# Reshaping a minibinder against a DUF5675 domain-containing protein

The starting design is a 63-residue minibinder that lays two helices across several strands of its target, a DUF5675 domain-containing protein.

Target sequence: MKTVQIYRTWHDKSEPTSKQTLGFMTVQDEFGRPLFAGICMERGWVDNKKMVSCIPVGLYEIRLEKSPRFNRLLWEVYGVENRSECKFHAANYWFQLNGCIAPGQLLKDINKDGYYDVTNSRNTLNNFHAAMGNDTRAILHISNK

Starting binder: MEEEEDEEYNFDEQKEFIEEFMRQNDLDERDRRFLIRFLESMKAMMKDPEQIKKAEEFIKKLR

In silico complex, binder last:
């Protein structure tokens, strides 16, 4: 199976609640050959709290599933303790995420709120889907710096 | 009417993010290996030979 890696490299330390986490995202095939690179944005870490926190570091299976909310196929993260509906989907701003992962190309403070946003999220999501090819299952590895 | 296409990867724009990460952190061996993997993955998405060359040069500096 292909491996998706997220390396979280920047962690917002805002009080009282961390808002966002930023990182690098890659995809390799089963032989370790590189297929995709992008930036990823998640919510900040808040003890895996539903609707607020990014998901824990670790190894997960991801599966391609139809999302009624987005009316398309999206990659969903499986086996997350006490979480559901954690998906890769397009978003530009941290507050649009509730445990999901937004891929992007560049960082910019688009809405002038002092937090970086990701650009080209829809196009980057499409590139991620293309890199996954015809696969419907893969491994996700999330780690912190 | 023009069709939307995926944007070609632009290493010059991504380089700023990578350099900011390097400035804000003392890189260890794990960081360096991951950055090389990330840059190899960026290169695999590139179509412009000049962008590929720039990425290869940056990778060499990290090795």
């Amino acid at each position: 199976m292909k491996t998706v890696q997220i390396y979280r490299t920047w962690h917002d330390k805002s009080e009282p609640t961390s808002k966002q986490t930023l990182g690098f995202m890659t995809v390799q095939d089963e032989f370790g050959r590189p297929l995709f690179a992008g930036i990823c944005m998640e919510r900040g870490w808040v003890d895996n709290k539903k609707m607020v926190s990014c998901i824990p570091v670790g190894l997960y299976e991801i599966r391609l599933e139809k999302s009624p909310r987005f009316n398309r196929l999206l990659w969903e993260v499986y086996g997350v303790e006490n979480r559901s509906e954690c998906k890769f989907h397009a978003a530009n701003y941290w507050f649009q995420l509730n445990g999901c992962i937004a891929p992007g190309q560049l960082l910019k403070d688009i809405n002038k709120d002092g937090y970086y946003d990701v650009t080209n999220s829809r196009n980057t999501l499409n590139n991620f889907h293309a890199a996954m090819g015809n696969d419907t299952r893969a491994i996700l590895h999330i780690s912190n710096k | 009417m023009e069709e939307e296409e995926d944007e070609e990867y632009n290493f010059d724009e991504q380089k700023e993010f990578i350099e900011e990460f390097m400035r804000q952190n003392d890189l260890d061996e794990r960081d360096r290996r991951f950055l090389i993997r990330f840059l190899e993955s960026m290169k695999a998405m590139m179509k412009d030979p000049e962008q590929i060359k720039k990425a290869e040069e940056f990778i060499k500096k990290l090795r």

Below, target residues are always introduced as such; all others belong to the binder. F17, I18 and F21 of the first helix join F34, L35 and F38 of the second around target F24. Nearby, R30 and D31 hydrogen-bond to target Y7, while farther along the second helix M45 lies against target F36, A37 and N127.

However believable they seem, all structures and binding effects here are computed, not measured.

## R30Y and S41G

In the second helix, R30 hydrogen-bonds to target Y7 and the backbone of target N144, while S41 rests on target A37. Does this mutant bind more tightly or more loosely than the starting design?

More tightly, the prediction says, and it becomes the running best. Y30 lies against target Y7 and hydrogen-bonds to target Q5. G41 makes little contact, but its small size may let the helix settle closer, as A44 now reaches target L35. Either replacement could be responsible.

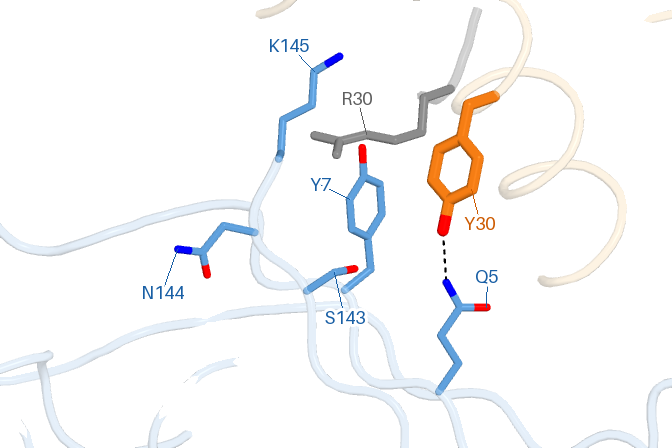
R30Y near target Q5, Y7 and N144, with the old side chain gray, the new one orange and target residues blue. Dashes in these pictures mark polar contacts in a single prediction; some don't hold up in repeat predictions, and the text doesn't count them.

## E13V and D31L

E13, in the first helix, touches target L106; D31 hydrogen-bonds to target Y7 and forms a salt bridge with target K145. Would you expect these replacements to destabilise the complex?

Yes, it is likely much less stable. V13 still touches target L106, but L31 can form neither polar bond, which is the more probable cause.

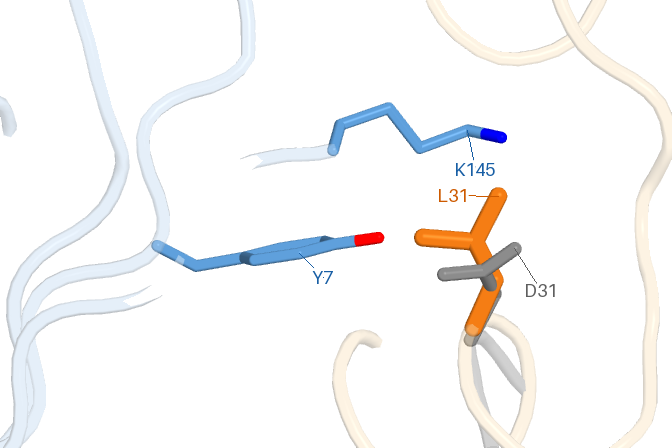
D31L beside target Y7 and K145.

## Y30R and R37K

Y30 and R37, both in the second helix, hydrogen-bond to target Q5 and touch target Y7 and Q28, respectively. Is this mutant better, worse or the same as the running best?

Worse, by prediction. R30 recovers its original contacts, K37 keeps the bond to target Q5, and M45 leaves target N127. This suggests a preference for tyrosine at position 30, though K37 may contribute.

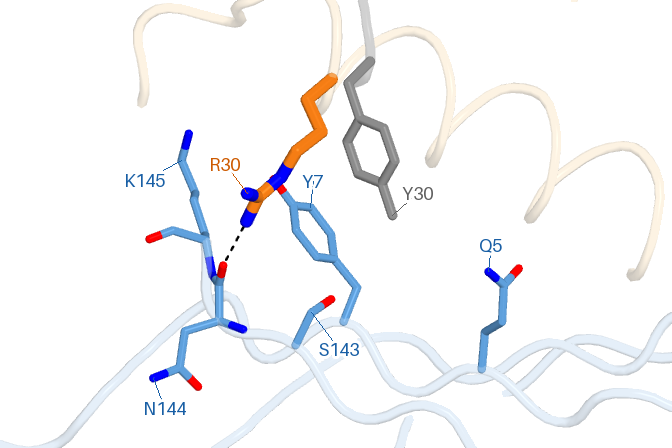
Y30R near target Q5, Y7 and N144.

## F21R and F34Q

Both rings flank target F24. F21 also meets target T9 and K145, and F34 meets target Q5, Y7 and T26. Do these replacements damage the interface?

Yes, binding likely suffers. R21 touches only target W10, and Q34 only target Y7. These polar side chains probably leave the hydrophobic patch poorly covered.

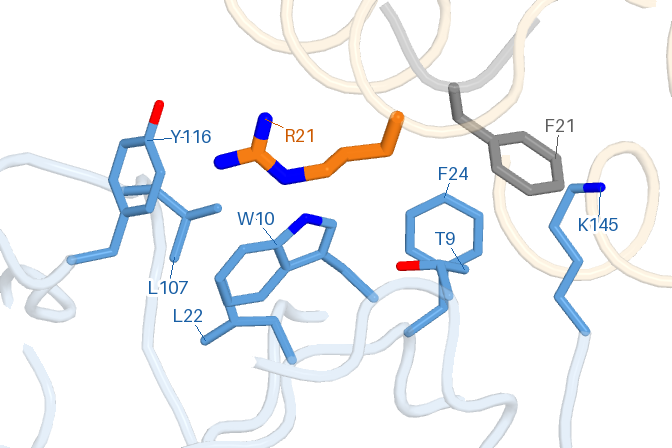
F21R among target T9, W10, F24 and K145.

## Y9H and Q14Y

Loop residue Y9 leans on target Q105. Q14, in the first helix, hydrogen-bonds to that residue's backbone and touches target L106. Does this mutant bind less or more avidly than the running best?

Less avidly, as modelled. H9 only grazes the surface, and Y14 meets target I39 instead. The smaller ring at position 9 and the lost hydrogen bond could both matter.

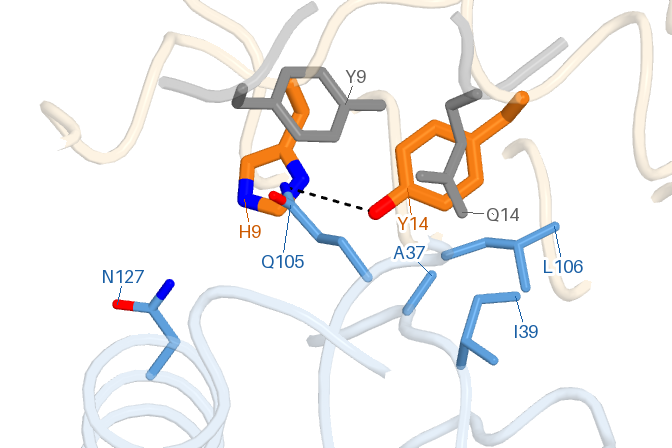
Q14Y and Y9H near target I39, Q105 and L106.

## D26L and Y30I

D26, between the helices, brushes target K145; Y30 engages target Q5 and Y7. Is binding tighter or looser after these replacements?

It is predicted to be looser. L26 makes no firmer contact, and I30 touches target Y7 but lacks a hydroxyl to bond with target Q5, a plausible source of the loss.

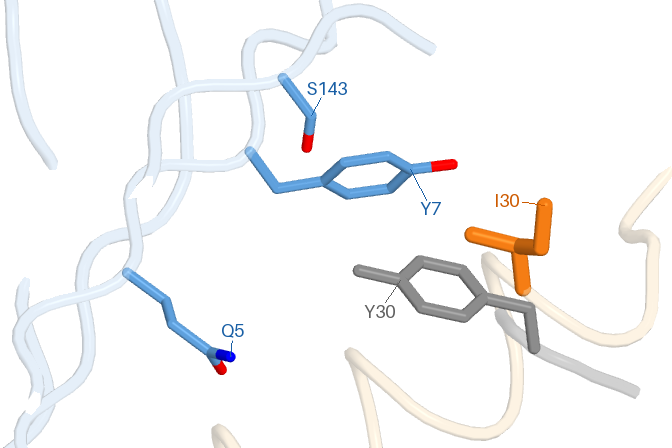
Y30I beside target Q5, Y7 and S143.

## F17M and F21Q

F17 sits against target F24, I39 and L107, and F21 against target T9, F24 and K145. Would you expect this pair to destabilise the complex?

Yes, it is likely destabilised. M17 gains target L106 but loses target F24, while Q21 retains only target F24. Flexible chains probably fill this surface less well than broad rings.

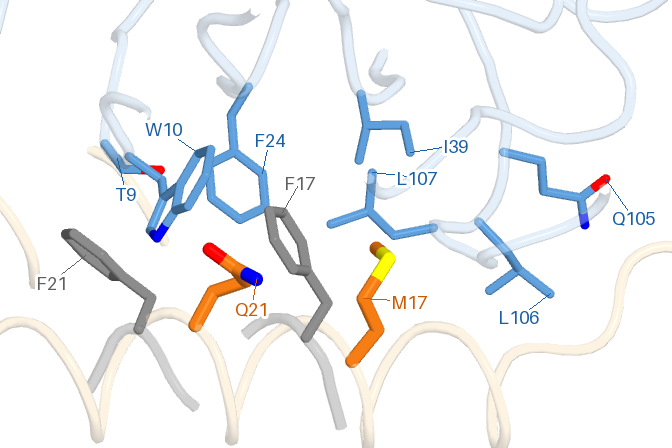
F17M and F21Q around target T9, F24, I39 and L107.

## N10D and A44V

Loop residue N10 has no lasting contact with the target; A44, in the second helix, touches target L35. Is this mutant better, worse or the same?

Better in the prediction, so both replacements carry forward. V44 reaches target P34 as well as target L35, plausibly adding hydrophobic contact. D10 stays unengaged, though an indirect effect remains possible.

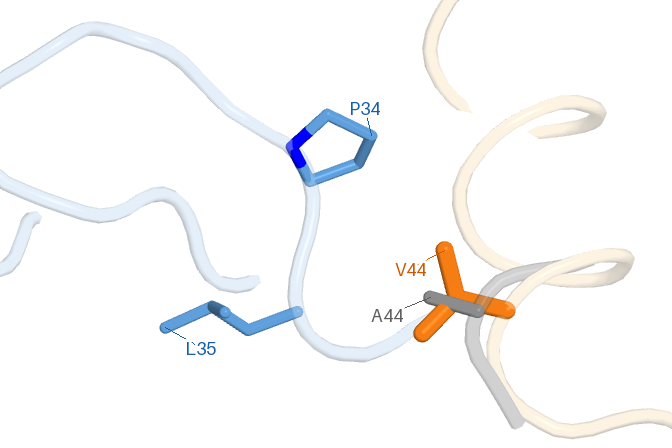
A44V beside target P34 and L35.

## E3W and E5N

In the N-terminal loop, E3 skims target R122 and E5 skims target N120. Does replacing them damage the interface?

No, binding likely benefits, and this mutant becomes the running best. W3 rests on target N92, both new residues make backbone hydrogen bonds with target N120, and neighbouring E4 engages target R122. Together the replacements seem to fasten a loosely held tail.

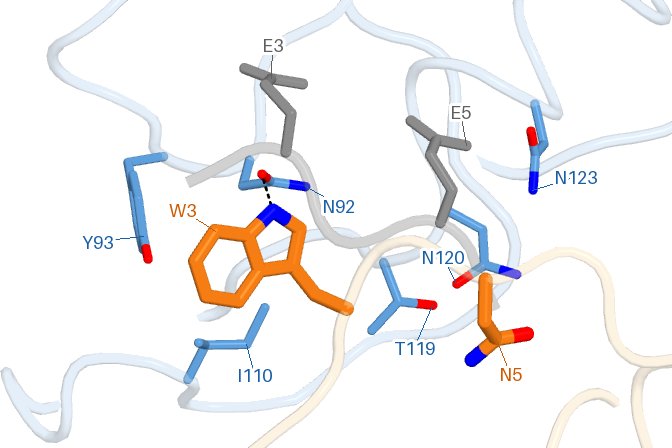
E3W and E5N near target N92 and N120, with the old binder laid onto the new pose.

## E4D and F21G

E4 touches target N120 and R122 and hydrogen-bonds to the backbone of target S121 and R122. F21 covers target T9, F24 and K145. Does this mutant bind less or more avidly?

Far less avidly, by prediction. D4 loses those bonds, G21 has no stable contact, and F17 slips off target L22, G23 and F24. Removing a whole ring probably hollows the core, while the shorter acid may loosen the tail.

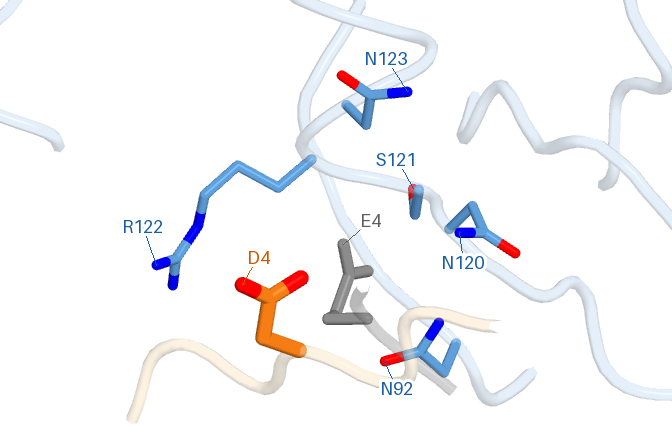
E4D near target N120, S121 and R122.

## E7Q and L35V

E7, in the tail, grazes target N120, and L35 presses on target F24. Will this mutant hold the target more tightly or more loosely?

More loosely, as computed. Neither new residue keeps a steady contact. Valine is probably too short to reach target F24.

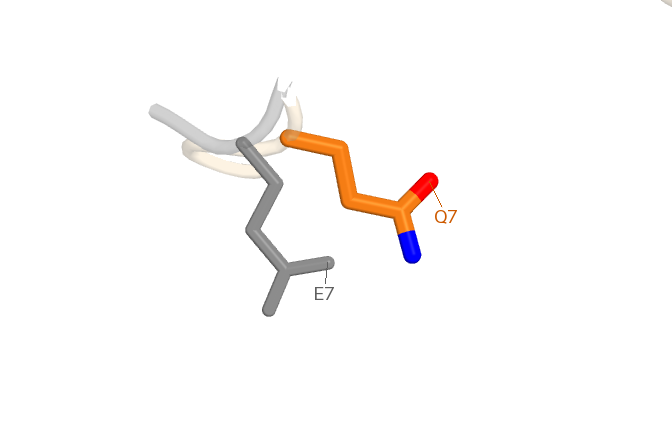
E7Q, with no target residue close enough to be drawn.

## E4W and M42F

E4 bonds to the backbone of target S121 and R122; M42, in the second helix, touches target A37. Would you expect these replacements to destabilise the complex?

Yes, stability likely falls. W4 merely brushes target N123, and F42 finds no additional partner. Losing the glutamate's hydrogen bonds is a reasonable explanation.

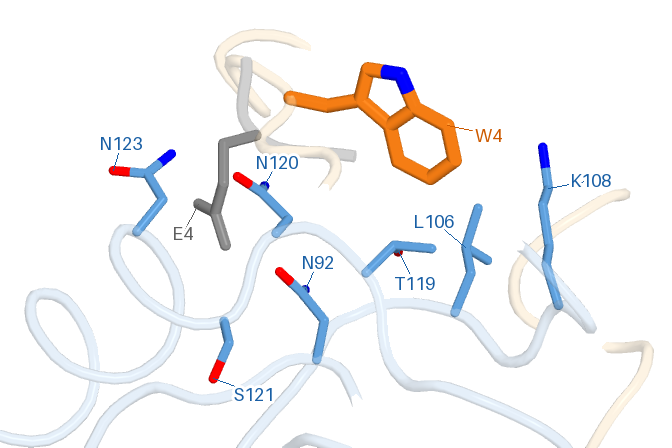
E4W near target N120, S121 and N123.

## Q14Y and F38V

Q14 touches target L106, while F38 spans target F24, T26, A37 and G38. Is this mutant better, worse or the same as the running best?

It is predicted to be worse. Y14 adds contacts with target F24, I39 and Q105, but V38 loses target A37 and G38, and F21 leaves target F24. The core's losses apparently outweigh the gains.

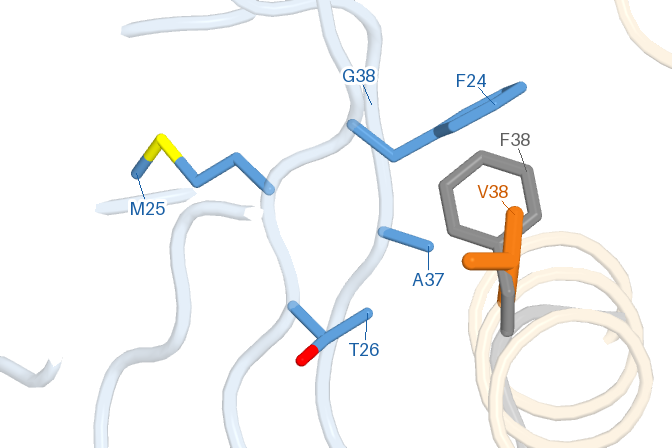
F38V beside target F24, T26, A37 and G38.

## E13W and D31Q

E13 rests on target L106, and D31 links target Y7 and K145. Do these replacements harm the interface?

Yes, binding likely suffers greatly. W13 extends to target L107. Q31 keeps a hydrogen bond to target Y7 but, being neutral, forms no salt bridge, suggesting that the hydrogen bond alone is insufficient.

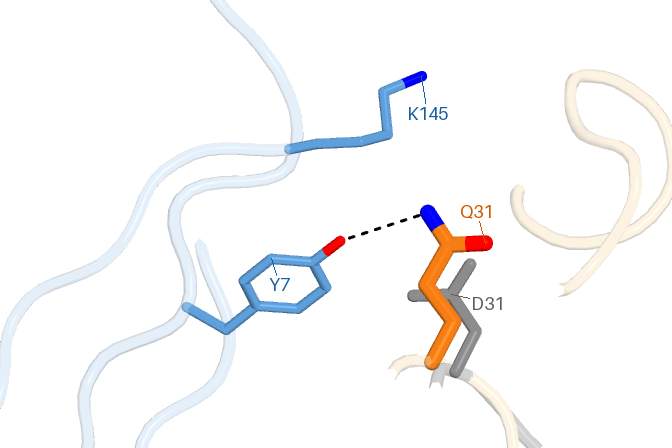
D31Q beside target Y7 and K145.

## Y30T and D31L

Y30 contacts target Q5 and Y7, next to D31's bonds with target Y7 and K145. Does this mutant bind less or more avidly?

Much less avidly, as modelled. T30 loses steady contact and L31 scarcely reaches target Y7, which probably releases this end of the helix.

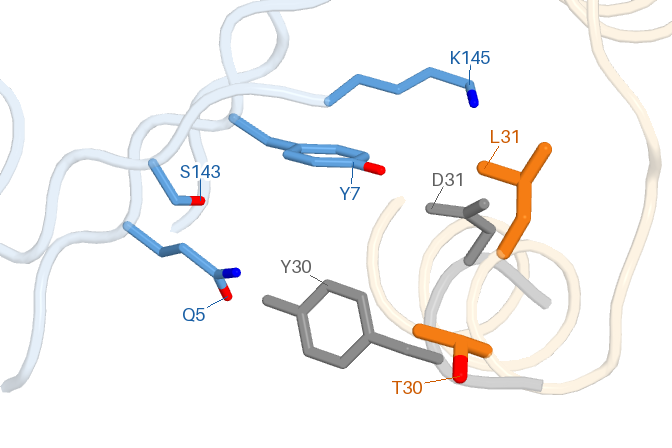
D31L and Y30T near target Q5, Y7 and K145.

## F21W and M45S

F21 meets target T9, F24 and K145; M45 meets target F36, A37 and N127. Is binding tighter or looser than in the running best?

Looser, the prediction says. W21 keeps its partners and adds a hydrogen bond to the backbone of target T9, but S45 is almost out of contact and E4 loses its bonds. The cost may therefore lie away from position 21.

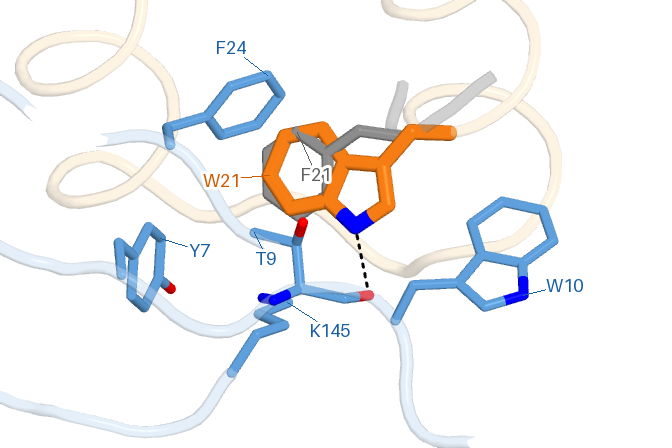
F21W among target T9, F24 and K145.

## E4D and Q14V

E4 holds the backbone of target S121 and R122, and Q14 lies against target L106. Would you expect this pair to destabilise the complex?

Yes, it likely does. D4 bonds to the backbone of target N123 instead, V14 makes only glancing contact, and F17 leaves target L22 and G23. Both new side chains may be too short to preserve the fit.

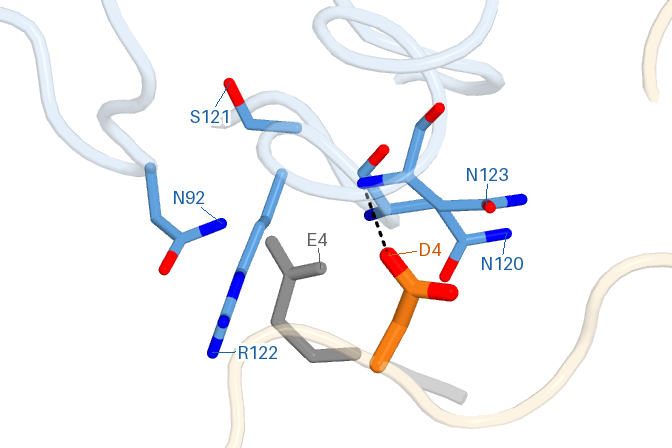
E4D near target N120, S121, R122 and N123.

## N5S and D31E

N5 makes a backbone hydrogen bond to target N120; D31 bonds with target Y7 and K145. Is this mutant better, worse or the same?

Far worse, by prediction. S5 loses its bond, yet E31 keeps both the hydrogen bond and the salt bridge. The longer acid may shift its neighbours, since Y30 loses its bond to target Q5, but the contacts do not fully explain so large a drop.

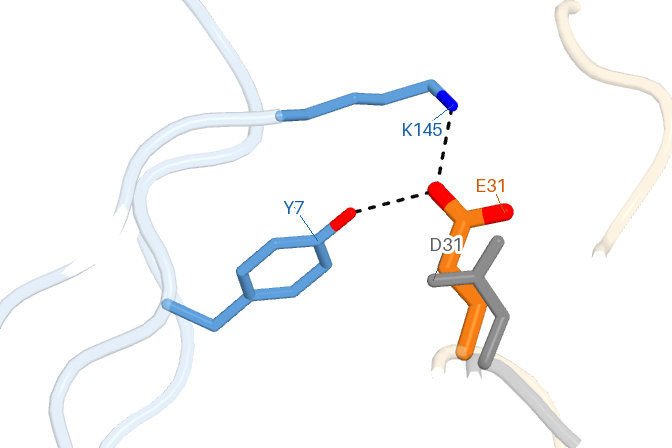
D31E beside target Y7 and K145.

## Y9V and F38S

Y9 touches target Q105, and F38 covers target F24, T26, A37 and G38. Do these replacements damage the interface?

Yes, binding likely suffers severely. The mutant cannot be placed reliably on the target, so its contacts are unknown. A small polar serine might leave a gap in the hydrophobic core, though Y9V may also contribute.

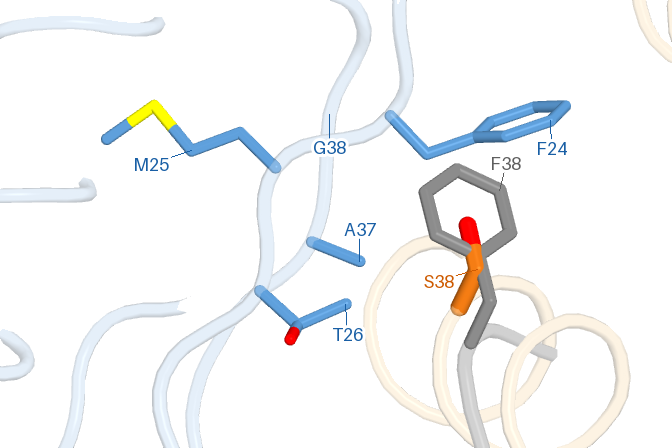
F38S with target F24, T26, A37 and G38.

## The overall best: E3W, E5N, N10D, R30Y, S41G and A44V

The design carrying these replacements has a confidently modelled interface and is predicted to bind far better than the start.

Final binder: MEWENDEEYDFDEQKEFIEEFMRQNDLDEYDRRFLIRFLEGMKVMMKDPEQIKKAEEFIKKLR

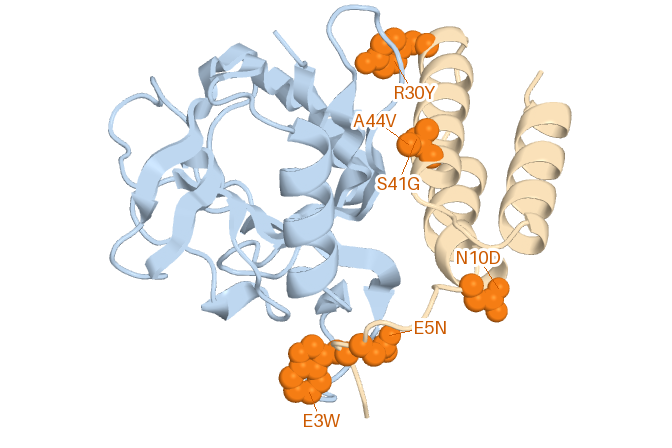
The whole final complex, with the target pale blue, the binder pale orange and side chains that differ from the start as orange spheres.

## What this target wants from a binder

Because replacements come in pairs, preferences at single positions are inferences. The predictions favor large hydrophobic side chains around target F24: phenylalanines at 17, 21, 34 and 38, supported by I18 and L35. Beside this core, they favor Y30 against target Q5 and Y7, and D31 linking target Y7 and K145. Every mutant that replaces D31 fares far worse, even the one that keeps its charge.

At the edges, the predictions favor a tiny G41, hydrophobic V44 and M45, and Y9 and Q14 beside target Q105 and L106. They also favor a tail in which W3, E4 and N5 hydrogen-bond along target N120 to R122, with glutamate's reach at position 4.

They argue against shrinking the core side chains or making them polar, against changing the length or charge of D31 or E4, and against trading these anchors for extra contacts elsewhere.